Antibody Fv design against a bacterial DUF433 domain-containing protein

The site on this DUF433 domain-containing protein poses a mixed chemical problem. Its loops present arginines among hydrophobic and aromatic side chains, while the neighbouring helices carry several acidic groups. A binder has to cover the nonpolar surface and also accommodate charges of both signs.

Target sequence: MGQVTRITVDPNMCGGRPCIRGLRVRVKDVLEMLASGMTREEILKDFPYLETEDITATLEYAAMQVDHPILQAA

Starting antibody Fv: VH: QVQLQQSGAELVKPGASVKLSCTPSGFTVTDLYLQWVKQRPEQGLEWIGRIDAMNDFAKYDPKFQGKATITADTSSNTAYLQLSSLTSEDTAVYYCASISDPYAAFSAFEYWGQGTTVTVSS VL: DIEMTQSPSSLGVSVGEKVTMSCKSSQNLGKSVFAEYKLAWYQQKPGQSPKLLIYWASTRASGVPDRFTGTGSGTDFTLTISSVKAEDLAVYYCQQAVRSPITFGAGTKLELK

A model of the two together, with the target as the first chain:
Amino acid sequence: MGQVTRITVDPNMCGGRPCIRGLRVRVKDVLEMLASGMTREEILKDFPYLETEDITATLEYAAMQVDHPILQAA
Amino acid sequence: QVQLQQSGAELVKPGASVKLSCTPSGFTVTDLYLQWVKQRPEQGLEWIGRIDAMNDFAKYDPKFQGKATITADTSSNTAYLQLSSLTSEDTAVYYCASISDPYAAFSAFEYWGQGTTVTVSS
Amino acid sequence: DIEMTQSPSSLGVSVGEKVTMSCKSSQNLGKSVFAEYKLAWYQQKPGQSPKLLIYWASTRASGVPDRFTGTGSGTDFTLTISSVKAEDLAVYYCQQAVRSPITFGAGTKLELK
């Protein structure tokens, strides 16, 4: 299944920020939880309406979003 | 600006139940992750849990599992904290609070209700 | 659970004095590339609700005077009041907002001598 299809963008949800399957959980929320050291299992306990594949989808989405040149003066 | 209006003080007997309310202004209950916090007399702050009214889900600190039930009613724009099987340990001020970033799942608690005092007395 | 340990439990001060209080977490609170620590400080005066002072460890909330400064990283955080005023007499709580259950320190009570 396409993991990116789990990411929704609705101007009336979370100010148009990317969210998971129309739920009030942003991609940013999941990424911050992972960065703070939460395991996938811990995240799913906090948000049981999420699925393991949703967490994977946030990582894939982030990977796609950061694949841009970063132009810095040397 | 968010204001959180809480229900009035409660004097209740041990073993009873009580239901406290918190009504936001300026936002709907589904726009916020509303939090409930307990403070015993001259004691610190304890997080009870939060409600995600949009997704109809409440998350609790495990030590309040079975004691507390957090719900919301979108038609009245009100969140509720129900406390069951009351004991003297439940005598406290109960606050509702909300986060400053309405879109975040976790953030600091910027807006606080005035608190509701529950006194459990025989 | 992330335990939050505050010290000292109480502190006697004079108006105009510099005050420093500590908050330590049992786990590192931030790992983002932006070093945003979900660590907050609250002020609570007798008979009042807590009031947010500092979020993200060092960012003052709206309307908070610049005499209040939050610093720290990782597990060690500090709230400093550069010149105490009489209106600053309160209990100060730290809080982590990294993961459930959300936890607070036990508080530091600031009293006039």

Binder residues are labelled heavy or light and numbered sequentially along each chain, without an antibody numbering scheme. Nothing here has been tested at the bench, so all structures and effects on binding are computed predictions.

1. Heavy D31→E is predicted to bind about as well as the starting design. In CDR-H1, the aspartate makes a backbone hydrogen bond to target R24, whereas the longer glutamate only grazes that residue. Keeping the charge while losing this bond appears to cost little. The starting design remains the best design so far.

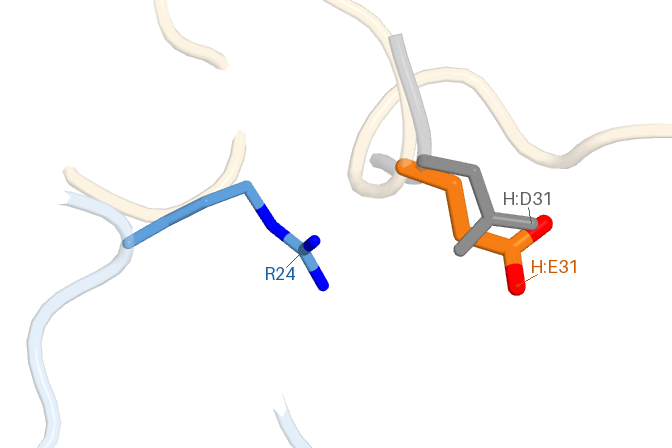
Heavy D31→E beside target R24, with the old side chain in gray, the new one in orange and target residues in blue. Throughout, dashed lines are the polar contacts of just the one model drawn; the description keeps to bonds found in a majority of the models.

2. Heavy F57→P is a large predicted loss for binding. The CDR-H2 phenylalanine lies against target P48 and Y49, ring-shaped partners that suit an aromatic side chain. With proline, the complex cannot be modelled reliably. Losing the broad ring is a likely cause, and proline may also distort the backbone. The substitution is dropped.

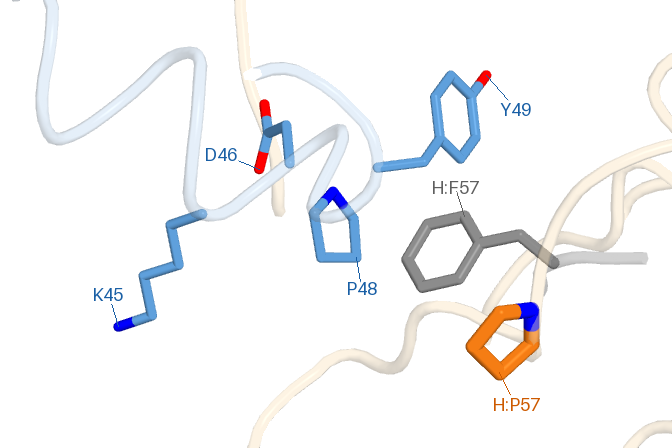
Heavy F57→P with target K45, D46, P48 and Y49.

3. Once heavy P102→V is made, the modelled interaction stays about as strong as before. This CDR-H3 position hydrogen-bonds to target R24 through the backbone with either residue, which probably explains the tolerance. Light E36 also ceases to sit near the like-charged target E32, without evident benefit. Proline stays.

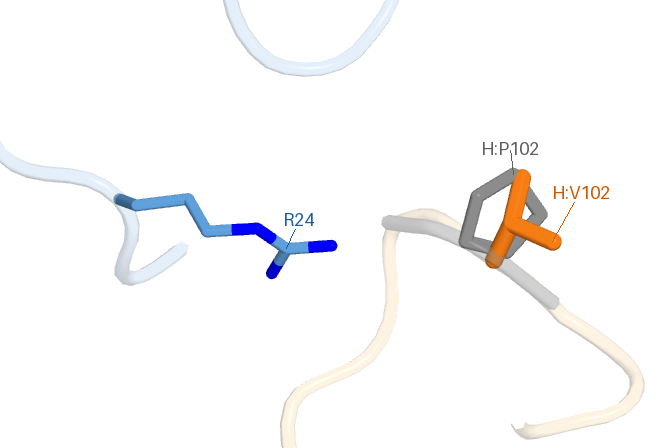
Heavy P102→V next to target R24.

4. With heavy A104→K + light S100→K introduced, predicted affinity falls sharply. Heavy A104 in CDR-H3 only brushes target R24, R26 and D29, while light S100 in CDR-L3 hydrogen-bonds to target D46. The candidate has no dependable binding geometry. Long, positive side chains may crowd these positions despite the nearby acids, but the blame cannot be divided. Neither lysine is kept.

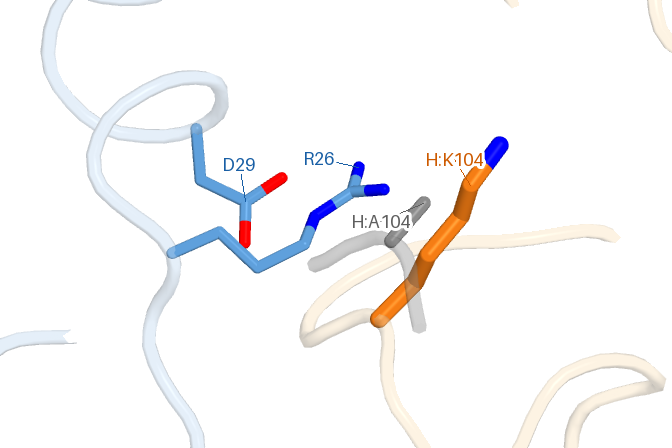
Heavy A104→K with target R26 and D29.

5. For heavy D52→L + heavy Y103→F, the affinity prediction is a steep decline from the best design so far. Heavy D52 in CDR-H2 hydrogen-bonds to target Y49. Heavy Y103 in CDR-H3 rests against target C14, G15, R17 and R26, with a backbone hydrogen bond to the last. Leucine cannot replace the carboxylate's bond, and phenylalanine keeps the ring but lacks the hydroxyl. Either could matter, and the candidate's placement is too uncertain to tell. Both are discarded.

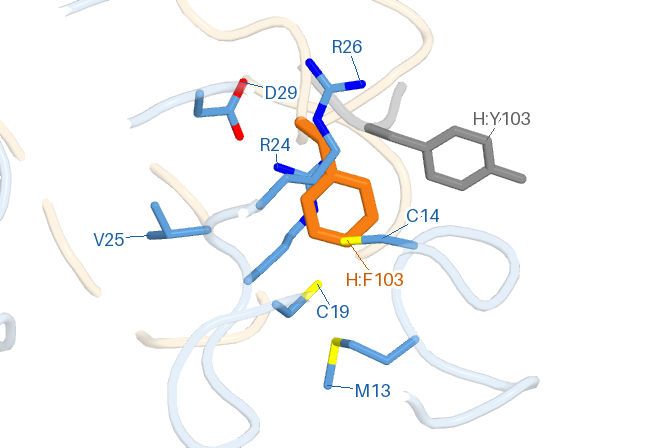
Heavy Y103→F, laid onto the earlier design's pose, with target M13, C14, C19, R24, V25, R26 and D29.

6. Heavy D31→S + heavy F57→G is a loss for predicted binding. The original residues supply a backbone hydrogen bond to target R24 and packing against target P48 and Y49, respectively, and the new contacts cannot be assigned with confidence. Removal of the ring at heavy 57 is a plausible cause, as in candidate 2, although the serine may contribute. The starting design still stands.

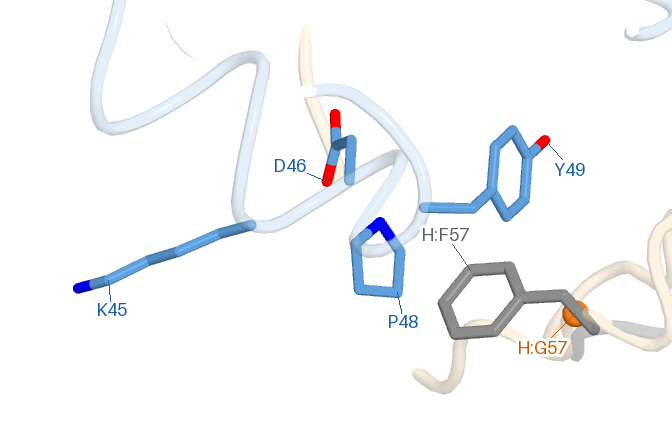
Heavy F57→G with target K45, D46, P48 and Y49.

7. Once heavy M54→F is made, the computed interaction is strengthened. The CDR-H2 methionine packs against target R24; phenylalanine keeps that contact and also reaches target M13. A flat, rigid ring is well suited to lying along an arginine and against a methionine, so wider coverage of this patch probably accounts for the gain. This candidate becomes the best design so far.

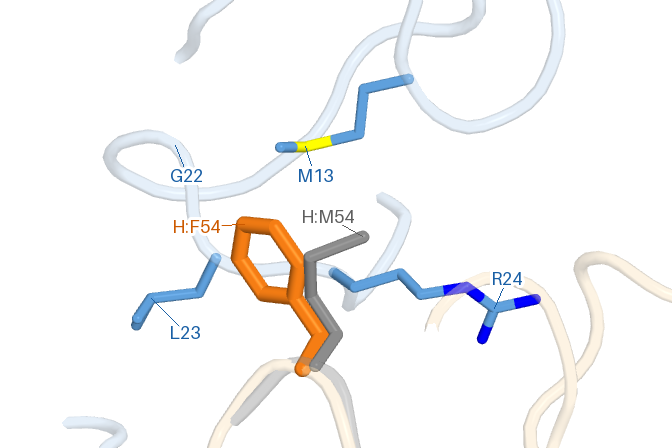
Heavy M54→F among target M13, G22, L23 and R24.

8. With light K31→G introduced, expected affinity holds roughly steady. By this stage the CDR-L1 lysine only skims target A35, and glycine makes no lasting contact. That a whole side chain can go suggests it contributes little. The substitution is not carried forward.

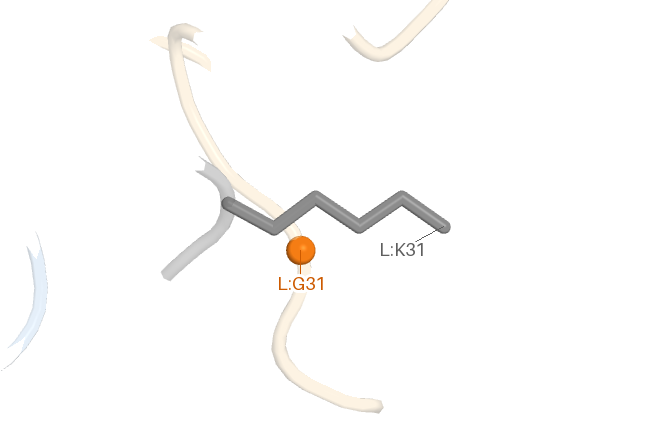
Light K31→G, with no target residue close enough to be drawn.

9. For heavy A104→S, the affinity prediction is an improvement over the best design so far. Both small residues make only glancing contact with target R26 and D29. Elsewhere, heavy F54 gains packing against target L23, and light R99 gains a hydrogen bond to the backbone of target G37. However, heavy Y33 loses its bond to the backbone of target R24, and heavy Y103 loses its packing on target R17 and its backbone bond to target R26. These mixed shifts do not clearly explain the gain. Serine is kept.

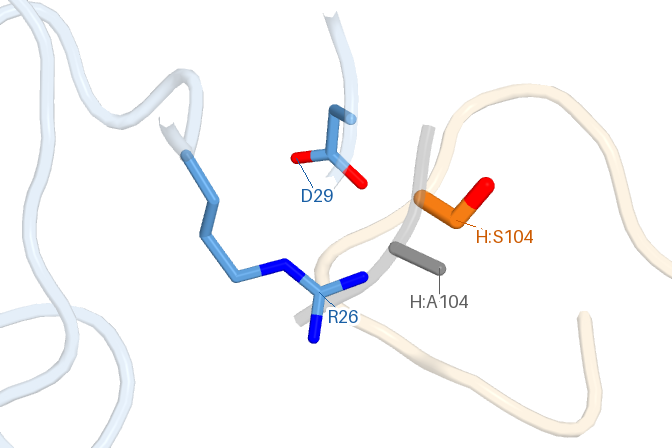
Heavy A104→S near target R26 and D29.

10. Light E36→R is predicted to be essentially binding-neutral. Neither residue at this CDR-L1 position holds a consistent contact with the target, so the reversed charge finds no partner. The salt bridge from light K38 to target E32 disappears without an evident net penalty. Glutamate stays.

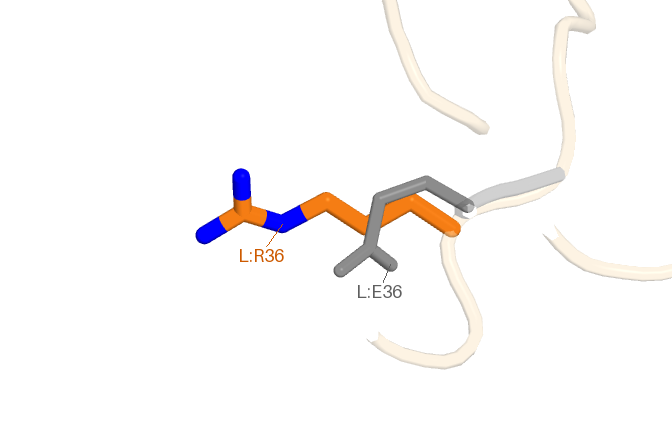
Light E36→R, with no target residue near enough to appear.

11. Once heavy I99→P + light G30→S are made, the modelled interaction grows stronger. Heavy 99 in CDR-H3 has no stable target contact before or after. In CDR-L1, serine packs against target S36 where glycine had no regular partner, and light R99 regains a hydrogen bond to that residue's backbone. Serine may fill a small gap and proline may stiffen its loop, but neither is tested alone. Both enter the best design so far.

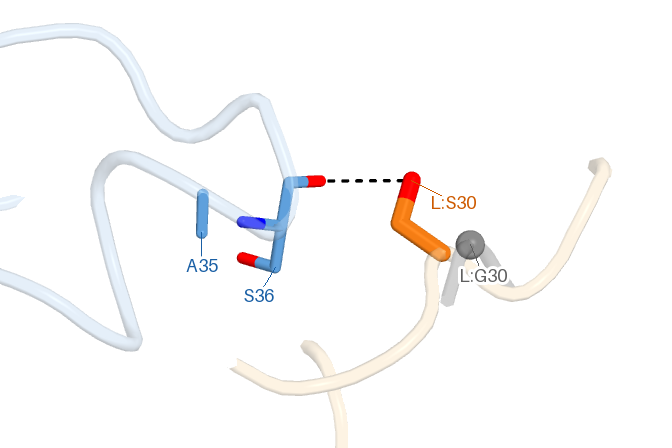
Light G30→S beside target A35 and S36.

12. With heavy R50→E + light S30→W introduced, predicted affinity drops steeply. Heavy R50 in CDR-H2 forms a salt bridge with target D46, and light S30 lies against target S36. No trustworthy complex emerges for the candidate. Glutamate would turn attraction into repulsion, and tryptophan may be too bulky for the serine's space; either could be responsible. The pair is set aside.

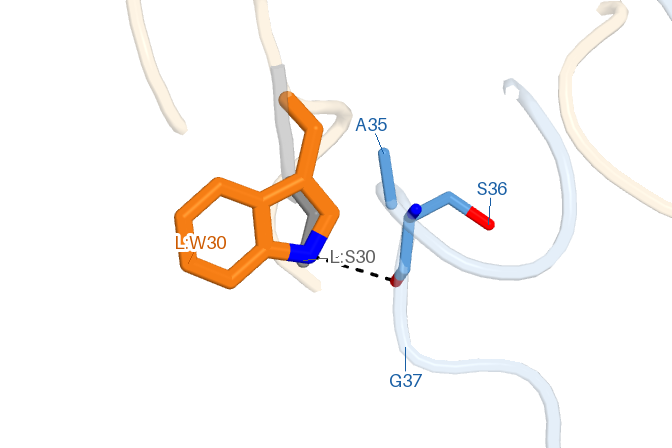
Light S30→W with target A35, S36 and G37.

13. For heavy N55→Y, the affinity prediction is a decline from the best design so far. The CDR-H2 asparagine packs against target Y49. Tyrosine keeps this, adds target L23 and hydrogen-bonds to the backbone of target R24, but neighbouring heavy F54 loses target M13. The second ring may displace the first, in which case the extra contacts come at the expense of a more useful one. Asparagine stays.

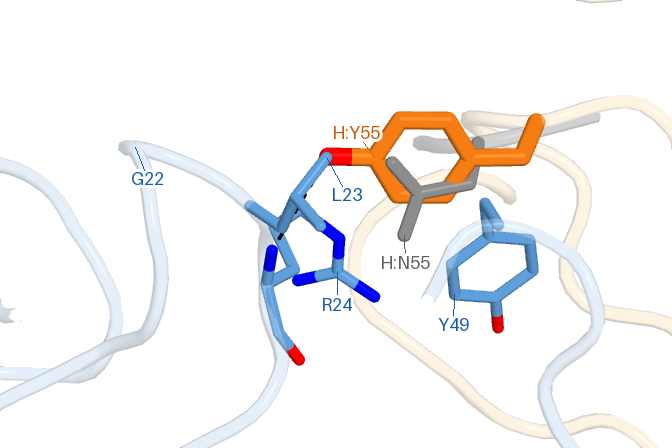
Heavy N55→Y among target G22, L23, R24 and Y49.

14. Light V33→L is close to neutral for computed binding. Valine in CDR-L1 just reaches target A35, whereas the longer leucine packs against target L31 and E32. Heavy Y33 meanwhile loses its packing on target R24, which may offset the added contact. Leucine is not adopted.

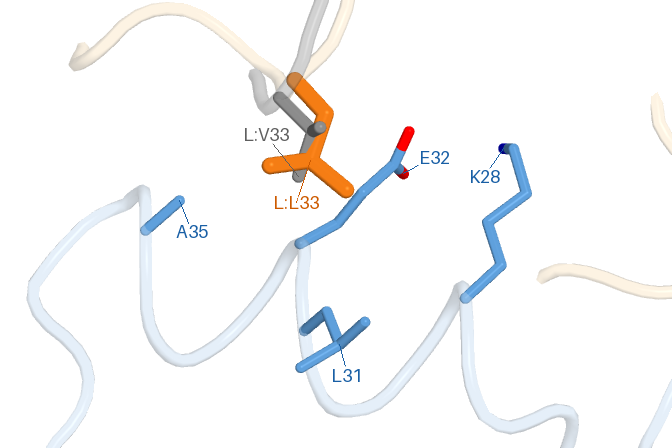
Light V33→L with target K28, L31, E32 and A35.

15. Once heavy S104→D is made, the predicted interaction is largely preserved. Serine lightly touches target R26 and D29, while aspartate places a negative charge near target D29 and E32. Packing is also lost between heavy Y33 and target R24, heavy A105 and target F47, and heavy F106 and target M33. These changes look unfavorable and leave the neutral result unexplained. Serine is retained.

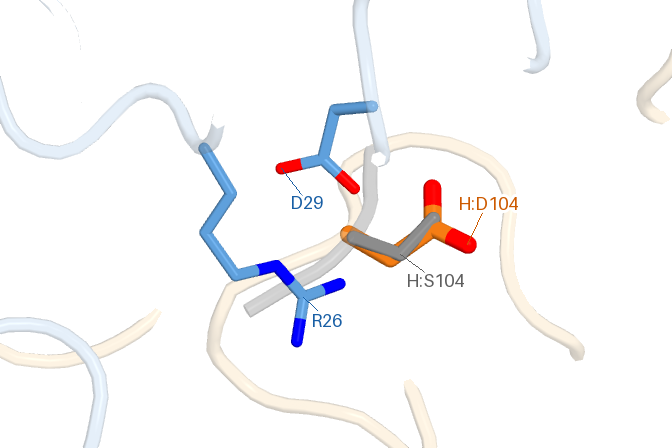
Heavy S104→D near target R26 and D29.

The best design overall is candidate 11, carrying heavy M54→F + heavy I99→P + heavy A104→S + light G30→S. Its interface is modelled with confidence, and it is predicted to bind far better than the starting design.

Final antibody Fv: VH: QVQLQQSGAELVKPGASVKLSCTPSGFTVTDLYLQWVKQRPEQGLEWIGRIDAFNDFAKYDPKFQGKATITADTSSNTAYLQLSSLTSEDTAVYYCASPSDPYSAFSAFEYWGQGTTVTVSS VL: DIEMTQSPSSLGVSVGEKVTMSCKSSQNLSKSVFAEYKLAWYQQKPGQSPKLLIYWASTRASGVPDRFTGTGSGTDFTLTISSVKAEDLAVYYCQQAVRSPITFGAGTKLELK

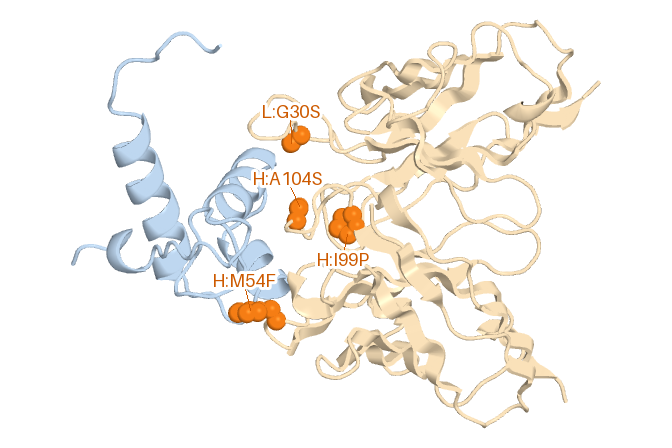
The whole final complex, with the target in pale blue, the binder in pale orange and side chains that differ from the start as orange spheres.

For this target, the predictions favor aromatic coverage of the loops: heavy F54 against target M13, L23 and R24, and heavy F57 against target P48 and Y49. Heavy Y33, Y103 and F106 extend that packing in the final model, though their individual value is untested. Complementary charges complete the interface, with heavy R50 and K59 at target D46, light R99 at target E42, and heavy D101 at target R26. Heavy D52 and light S100 add hydrogen bonds to target Y49 and D46.

Small residues are favored at heavy 104 and, jointly with proline at heavy 99, at light 30, with serine in both places. Heavy 31 and 102 and light 31, 33 and 36 tolerate the single substitutions tried. The predictions argue against removing the ring at heavy 57 or adding tyrosine beside heavy F54. They also disfavor, as pairs only, lysines at heavy 104 and light 100, leucine at heavy 52 with phenylalanine at heavy 103, and glutamate at heavy 50 with tryptophan at light 30.